User: The target is the DUF222 domain-containing protein from Corynebacterium.

Target sequence: MNTLNSSPFSPLFATRPAATPAVHDLDGFNTAPADQLTTLLTFMTACQELARTIVVGRPYLRTGDVFTAASRSLRTLPTPLIKGIVDVHRPVDRVPLIEDAASAGTLTEEQVSDLREAALGYAAVQGHLYIADPAVWGSAEAVAMIPETAPDAARPVTEVYGQMLADVEARTVLPPAKAWEITVDHLEESNRLKLVTLLGTGD

Starting minibinder sequence: MTAEEFVAYLNENRSKMSDDELKEEFRDYARENKGGDLEGEEAIDFLIEFAKENGLEPSLFLILYIALLR

Modelled complex:
């Protein structure tokens, strides 16, 4: 609005457009105002261009079609935009799972340092931040509703740590194109899990 | 508490909070900064505007969004 505040009757700002409709299923996703859904998806995926592409593809007949659209949108992004998505992630040694374990004494300072050094080595070799498998490692940064957020829920944190460290090291020695492909695969899975969380499993 | 301080607080403590606790912390912040209780879709609008103004990590944003829906 390029104009000044209106007359006293503009307390209608207290009746301004209805609050953003909650998006929690496919019907809500398909009917939400485009600008509001674009904003929601931009915050979820860290990429406005990806969000716009998903919104343009509405309506979707099934939640699986949304996942497919998100996957295709991600894979067609210019590499610099995908790198921008990667860059908003926390380094793997600073994700809540690891920081909480270190604070609780379940992981030692040396173990956290070893993971940090491995991740830095990966980035130096492969040219981008290491992105953990969101379906297995359960980073809160990747998926809000990861059931293994508590070490006691499914796996000891020391086991998750060991597998994560080994995976960092294994990916460091891959050909760069393969390491990048795995990184994009993990971003894709992260987006799918976020969309499952948003939309539910039922159509 | 400033918005910047609140974001830092959430980032530092989110893994130690249940969804209900995170929701209540956000609702308490919103109440203090908007002068009233925010419920349902109004809380969602506040979250979206907060994220626009202050930035939120994608996972933190989604956690809050889902918690406020419940």
């Amino acid at each position: 609005m390029n104009t000044l505040n209106s007359s006293p009757f503009s307390p209608l700002f207290a009746t301004r457009p209805a609050a953003t409709p909650a998006v929690h299923d496919l019907d809500g996703f398909n009917t939400a105002p485009a600008d509001q859904l674009t904003t929601l998806l931009t915050f979820m995926t860290a990429c406005q261009e990806l969000a716009r592409t998903i919104v343009v593809g509405r309506p979707y007949l099934r939640t699986g079609d949304v996942f497919t659209a998100a996957s295709r949108s991600l894979r067609t992004l210019p590499t610099p935009l995908i790198k921008g998505i990667v860059d908003v992630h926390r380094p793997v040694d600073r994700v809540p799972l690891i920081e909480d374990a270190a604070s609780a004494g379940t992981l030692t300072e040396e173990q956290v340092s070893d993971l940090r050094e491995a991740a830095l080595g990966y980035a130096a070799v492969q040219g981008h931040l290491y992105i953990a498998d969101p379906a297995v490692w359960g980073s809160a940064e990747a998926v809000a509703m990861i059931p293994e957020t508590a070490p006691d829920a499914a796996r000891p944190v020391t086991e998750v740590y060991g597998q994560m460290l080994a995976d960092v090291e294994a990916r460091t020695v891959l050909p760069p194109a393969k390491a990048w492909e795995i990184t994009v695969d993990h971003l894709e899975e992260s987006n799918r899990l976020k969309l499952v969380t948003l939309l539910g499993t039922g159509d | 508490m400033t918005a910047e301080e609140f974001v830092a607080y959430l980032n530092e403590n989110r893994s130690k909070m249940s969804d209900d606790e995170l929701k209540e912390e956000f609702r308490d912040y919103a109440r203090e900064n908007k002068g009233g209780d925010l419920e349902g879709e109004e809380a969602i609008d506040f979250l979206i505007e907060f994220a626009k103004e202050n930035g939120l990590e994608p996972s933190l944003f989604l956690i809050l969004y889902i918690a406020l829906l419940r």

Model: All structures and binding outcomes here are computed predictions, not laboratory measurements.

User: What does I48->M do in the binder's helix 3?

Model: I48 rests against target T20. The substitution is predicted to improve binding, and this mutant becomes the template, the design on which further substitutions are made. Methionine reaches target T39, L40 and F43, so its longer, flexible chain probably suits this largely hydrophobic patch.

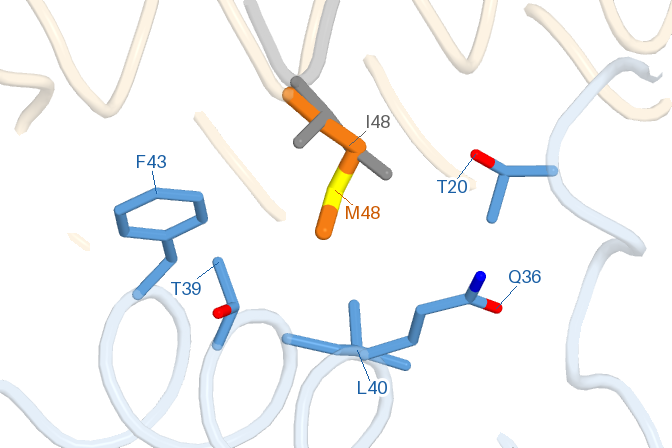
I48->M near target T20, T39, L40 and F43, with the old side chain gray, the new one orange and target residues blue. Dashes in these pictures mark polar contacts in a single prediction; the text goes by what most predictions agree on, which may be fewer bonds.

User: What about M48->S at the same position?

Model: M48 lies against target T39, L40 and F43. The mutant scores below the template. In a shifted pose, serine hydrogen-bonds to target T20 and still touches F43, but seems too small to cover the patch.

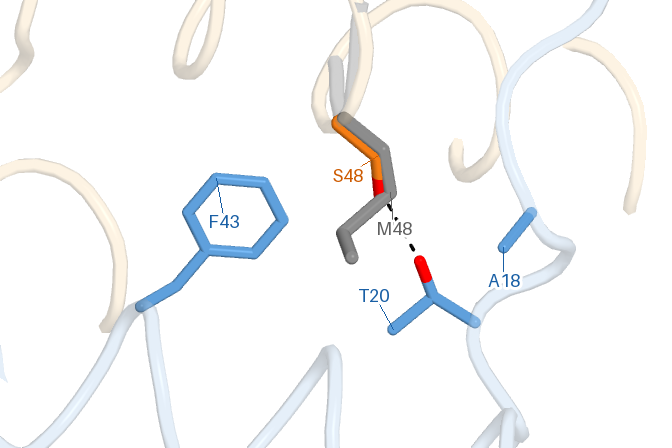
M48->S near target T20 and F43, with the old binder overlaid on the new pose.

User: And A51->H, a turn further along?

Model: A51 touches target F43. The predicted loss is large, and the binder cannot be placed reliably. A histidine ring may not fit where a methyl group does.

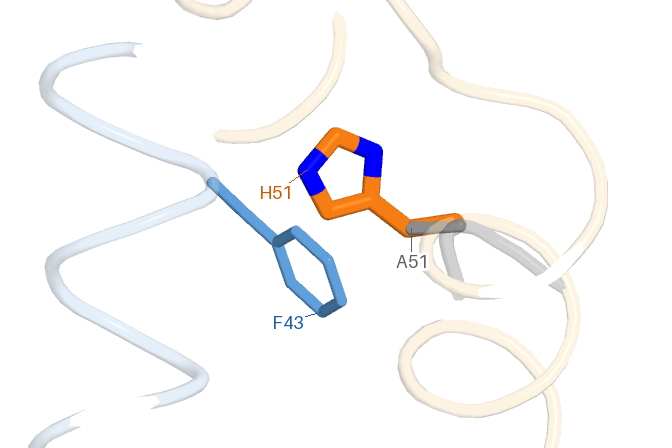
A51->H beside target F43, overlaid on the template's pose.

User: How does E57->G fare in the loop before helix 4?

Model: E57 leans on target R90 and forms a salt bridge with it. Glycine is predicted to be very harmful. It makes no lasting target contact, and may also loosen the loop.

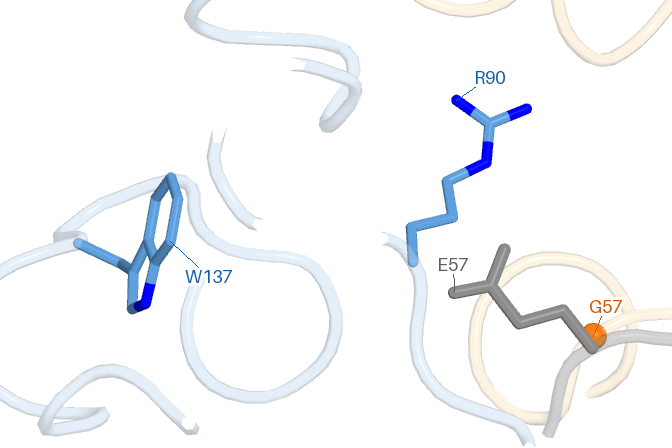
E57->G with target R90 and W137.

User: What happens with S59->D/L69->N in helix 4?

Model: S59 touches target E141, and L69 touches target A22. The pair brings a predicted gain and enters the template. D59 meets target W137 and forms a salt bridge with K194, while N69 keeps the A22 contact and hydrogen-bonds to the target's V23 backbone. Either new polar link could help anchor the helix.

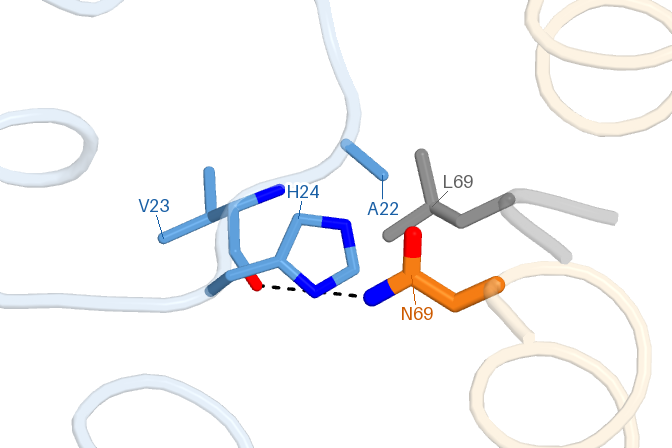
L69->N with target A22, V23 and H24.

User: And D19->R/E42->S/E57->Y?

Model: D19 in helix 2 sits against the like-charged target E141, E42 in helix 3 grazes target R16, and E57 touches target R90. The mutant scores about level with the template and is not kept. The pose shifts: R19 hydrogen-bonds to the target's M145 backbone, S42 has no stable partner, and Y57 lies along target H89, R90 and P91. Unlike glycine, tyrosine preserves contact with R90, which may be why it is tolerated here.

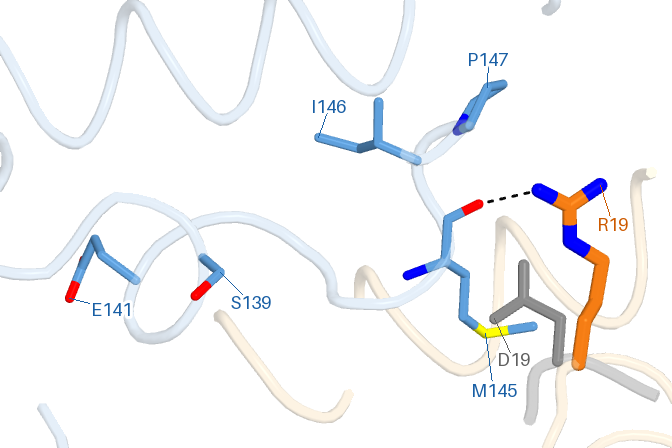
D19->R with target E141 and M145.

User: What does reversing a charge with D45->R do?

Model: In this template, D45 of helix 3 only brushes target R16, P17 and A19. The substitution is predicted to be harmless, but offers no gain and is left out. Arginine merely skims target P21, suggesting that the position contributes little in this pose.

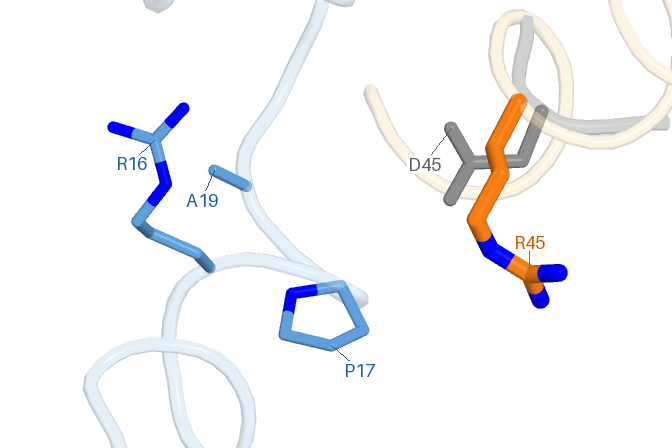
D45->R with target R16, P17 and A19.

User: How about N33->E/D59->S?

Model: N33 in helix 2 has no regular target partner, whereas D59 engages target W137 and K194. The mutant scores far below the template. E33 stays unengaged, the pose moves, and S59 hydrogen-bonds to target E141. Losing the K194 salt bridge is the likelier cause, though an effect of E33 cannot be excluded.

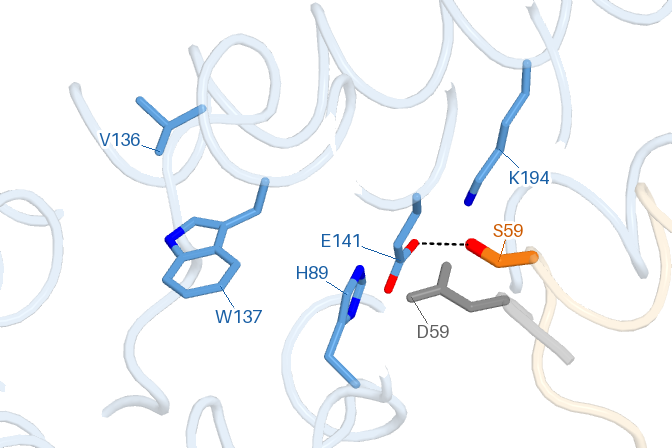
D59->S with target W137, E141 and K194.

User: What comes of R14->M/D59->E/F61->Y?

Model: R14 in helix 1 touches target P96 and G138 and hydrogen-bonds to the W137 backbone. D59 pairs with target K194, and F61 in helix 4 nestles against target L40, F43 and M44. Together the substitutions are predicted to impair binding severely. No dependable pose emerges, so contacts cannot show which is responsible.

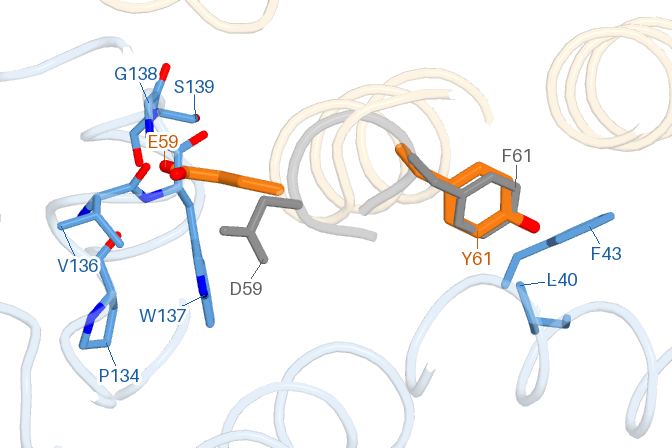
F61->Y/D59->E overlaid on the template's pose, near target L40, F43 and W137.

User: And K16->R/E41->Q/I44->L?

Model: K16 in helix 1 scarcely reaches target D100. In helix 3, E41 touches target T20 and P21, while I44 has no consistent contact. The set is predicted to be helpful and is carried into the template. Binder R16 forms a salt bridge with target D100, Q41 hydrogen-bonds to the target's T20 backbone, and L44 fits against target T20 and A22. The gain may come from a better hold on both regions, but no substitution can be credited alone.

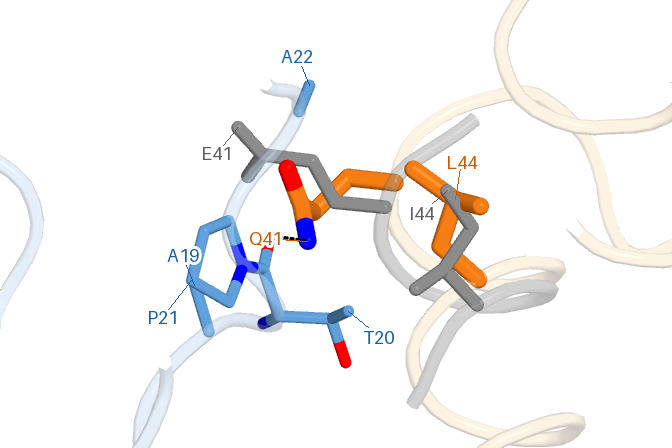
E41->Q/I44->L with target A19, T20, P21 and A22.

User: What about Q41->E/F61->Y/N69->E?

Model: Q41 and N69 hydrogen-bond to the target backbone at T20 and V23, and F61 sits on the hydrophobic patch. This is a large predicted loss. E41 disengages, E69 bonds to target H24 instead, and Y61 keeps phenylalanine's partners. The lost backbone bonds may matter, since glutamate lacks an amide's hydrogen-bond donor, as may placing a hydroxyl among nonpolar groups.

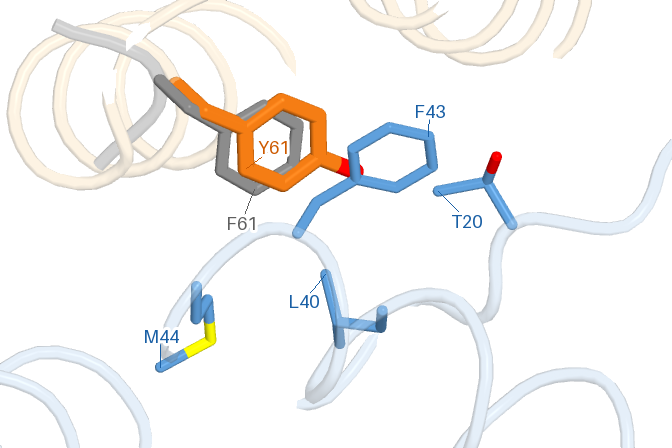
F61->Y with target T20, L40, F43 and M44.

User: How does D19->P/K52->R compare?

Model: D19 touches target E141, and K52 in helix 3 grazes target F43. Predicted binding is essentially unchanged, so the template stays. P19 meets target M145, and R52 only brushes target T39 and F43. Both positions appear peripheral.

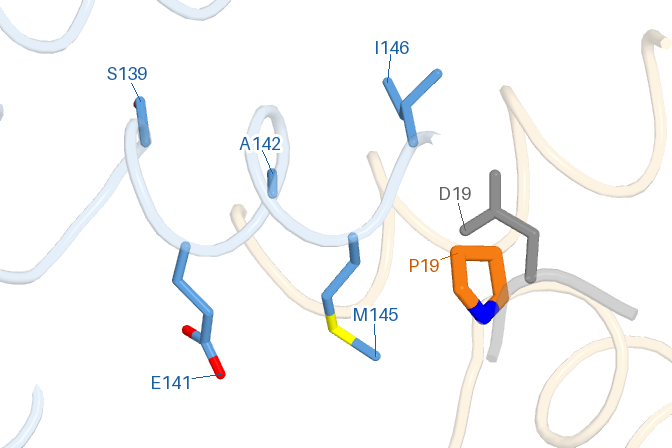
D19->P with target E141 and M145.

User: And D59->S/F61->Y/N69->E?

Model: D59 pairs with target K194, F61 covers the hydrophobic patch, and N69 bonds to the target's V23 backbone. The combination is predicted to be very harmful. In a shifted pose, S59 hardly reaches K194, Y61 stays on the patch, and E69 again bonds to target H24. Each substitution also appears in another mutant with a large loss, but never alone, so their shares are uncertain.

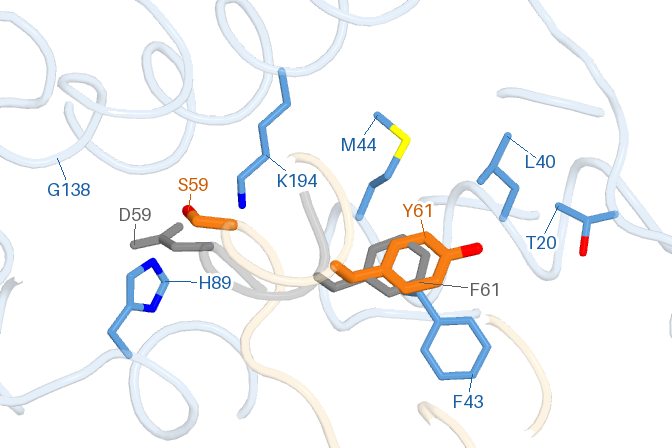
F61->Y/D59->S with target L40, F43, M44 and K194.

User: What does L44->F/P58->V do?

Model: L44 contacts target T20 and A22, and P58, at the start of helix 4, rests on target V88 and H89. The mutant scores far below the template. F44 keeps both neighbors but loses a backbone hydrogen bond to T20, while V58 moves to target F43, M44 and K194. The binder shifts and its R16 loses the salt bridge to target D100, so the pair may disturb how the whole binder sits.

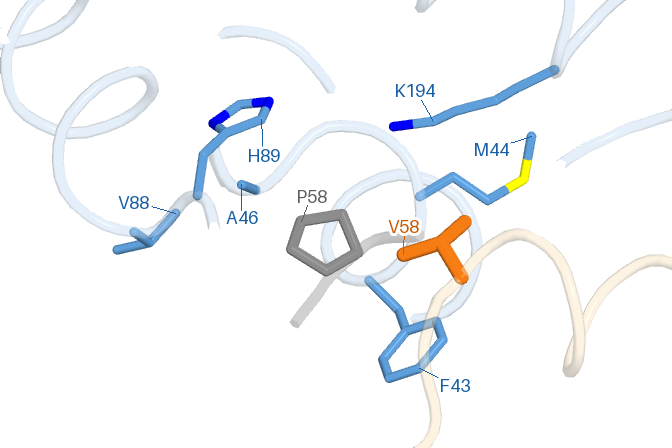
P58->V with target F43, M44, V88, H89 and K194.

User: How about Q41->F/I63->W?

Model: Q41 touches target A19 and bonds to the T20 backbone, while I63 in helix 4 lies against target W137 and S139. The pair is predicted to impair binding. F41 retains only A19, and W63 leaves W137 for target G138 and a hydrogen bond to S139. That bond probably fails to make up for what is lost.

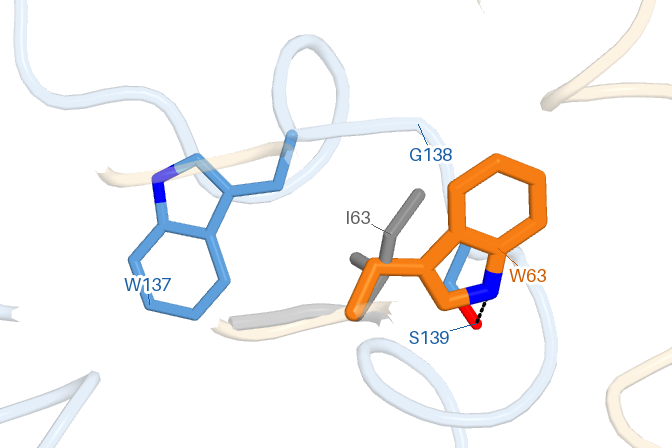
I63->W with target W137, G138 and S139.

User: And I66->E in helix 4?

Model: I66 sits against target T197. The result is a predicted loss. Glutamate still touches T197, but the pose shifts and binder R14 loses its contacts with target P96 and the W137 backbone. A charged group probably suits this spot less well than a nonpolar one.

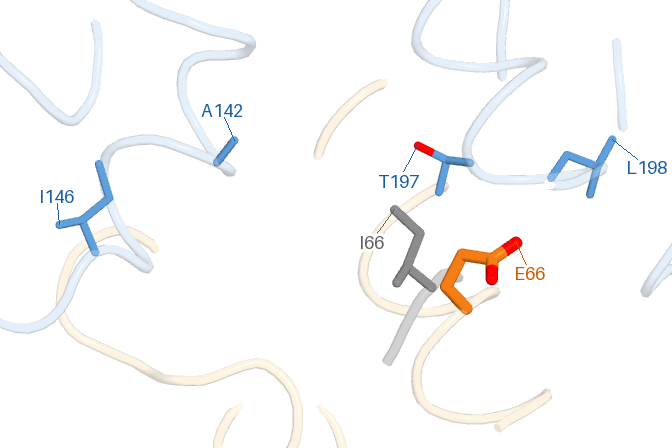
I66->E with target T197 and L198.

User: What happens with S15->Y/P58->Y?

Model: S15 in helix 1 hydrogen-bonds to target D100 and the G138 backbone, and P58 touches target V88 and H89. The predicted loss is large. Y15 trades its bonds for contact with target P96 and L97, and Y58 moves to target F43 and A46. Either bulky ring could be pushing the binder into its altered pose.

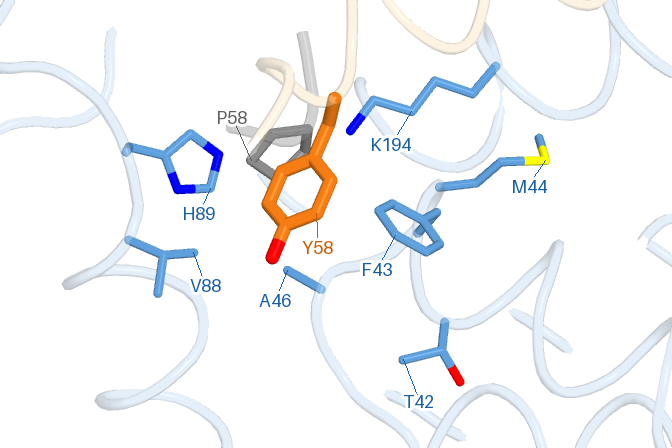
P58->Y with target F43, A46, V88 and H89.

User: What about D45->T?

Model: In the current template, D45 hydrogen-bonds to both the backbone and side chain of target T20. The mutant scores below the template. Threonine keeps both bonds, so its own contacts do not explain this. The cost may be indirect, as binder Q41 and Y65 lose bonds to the target backbone. Arginine's tolerance at this position belongs to an earlier template, in which D45 is barely engaged.

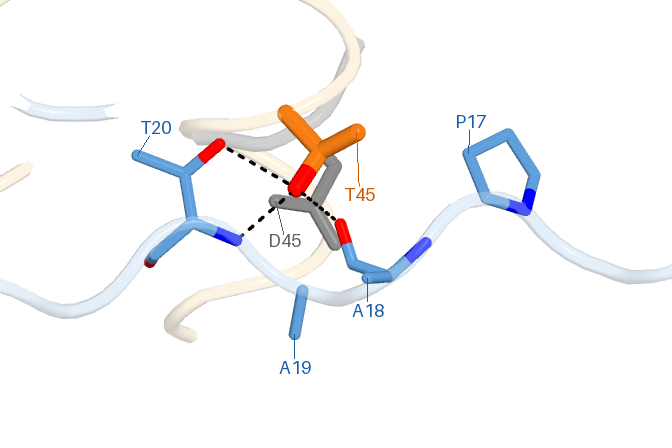
D45->T with target A19 and T20.

User: Which design is best overall?

Model: The template carrying K16->R/E41->Q/I44->L/I48->M/S59->D/L69->N scores far above the starting design, and its interface is predicted with confidence.

Its sequence: MTAEEFVAYLNENRSRMSDDELKEEFRDYARENKGGDLEGQEALDFLMEFAKENGLEPDLFLILYIALNR

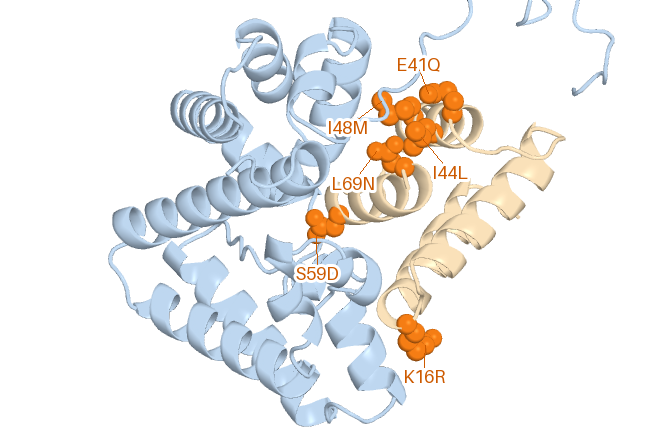
The final complex, with the target pale blue, the binder pale orange and side chains that differ from the start as orange spheres.

User: What does this target want from a binder?

Model: The predictions favor hydrophobic cover for target L40, F43 and M44, supplied by a long, flexible M48, a small A51, and F61, L62 and Y65. Nearby, they favor nonpolar I63 and I66 against target W137 and T197, P58 against target V88 and H89, and a side chain at binder position 57 that reaches target R90.

Around this core, the best design pairs D59 with target K194, and S15 and R16 with target D100, while R14 bonds to the target's W137 backbone. Binder Q41, D45, Y65 and N69 hydrogen-bond along the target loop from T20 to V23, with L44 alongside.

The predictions argue against serine at binder position 48, histidine at 51, glycine at 57, glutamate at 66 and threonine at 45. Less certainly, because the evidence comes from combined substitutions, they also disfavor replacing P58 or D59, adding a hydroxyl to F61, and turning the amides at 41 and 69 into acids.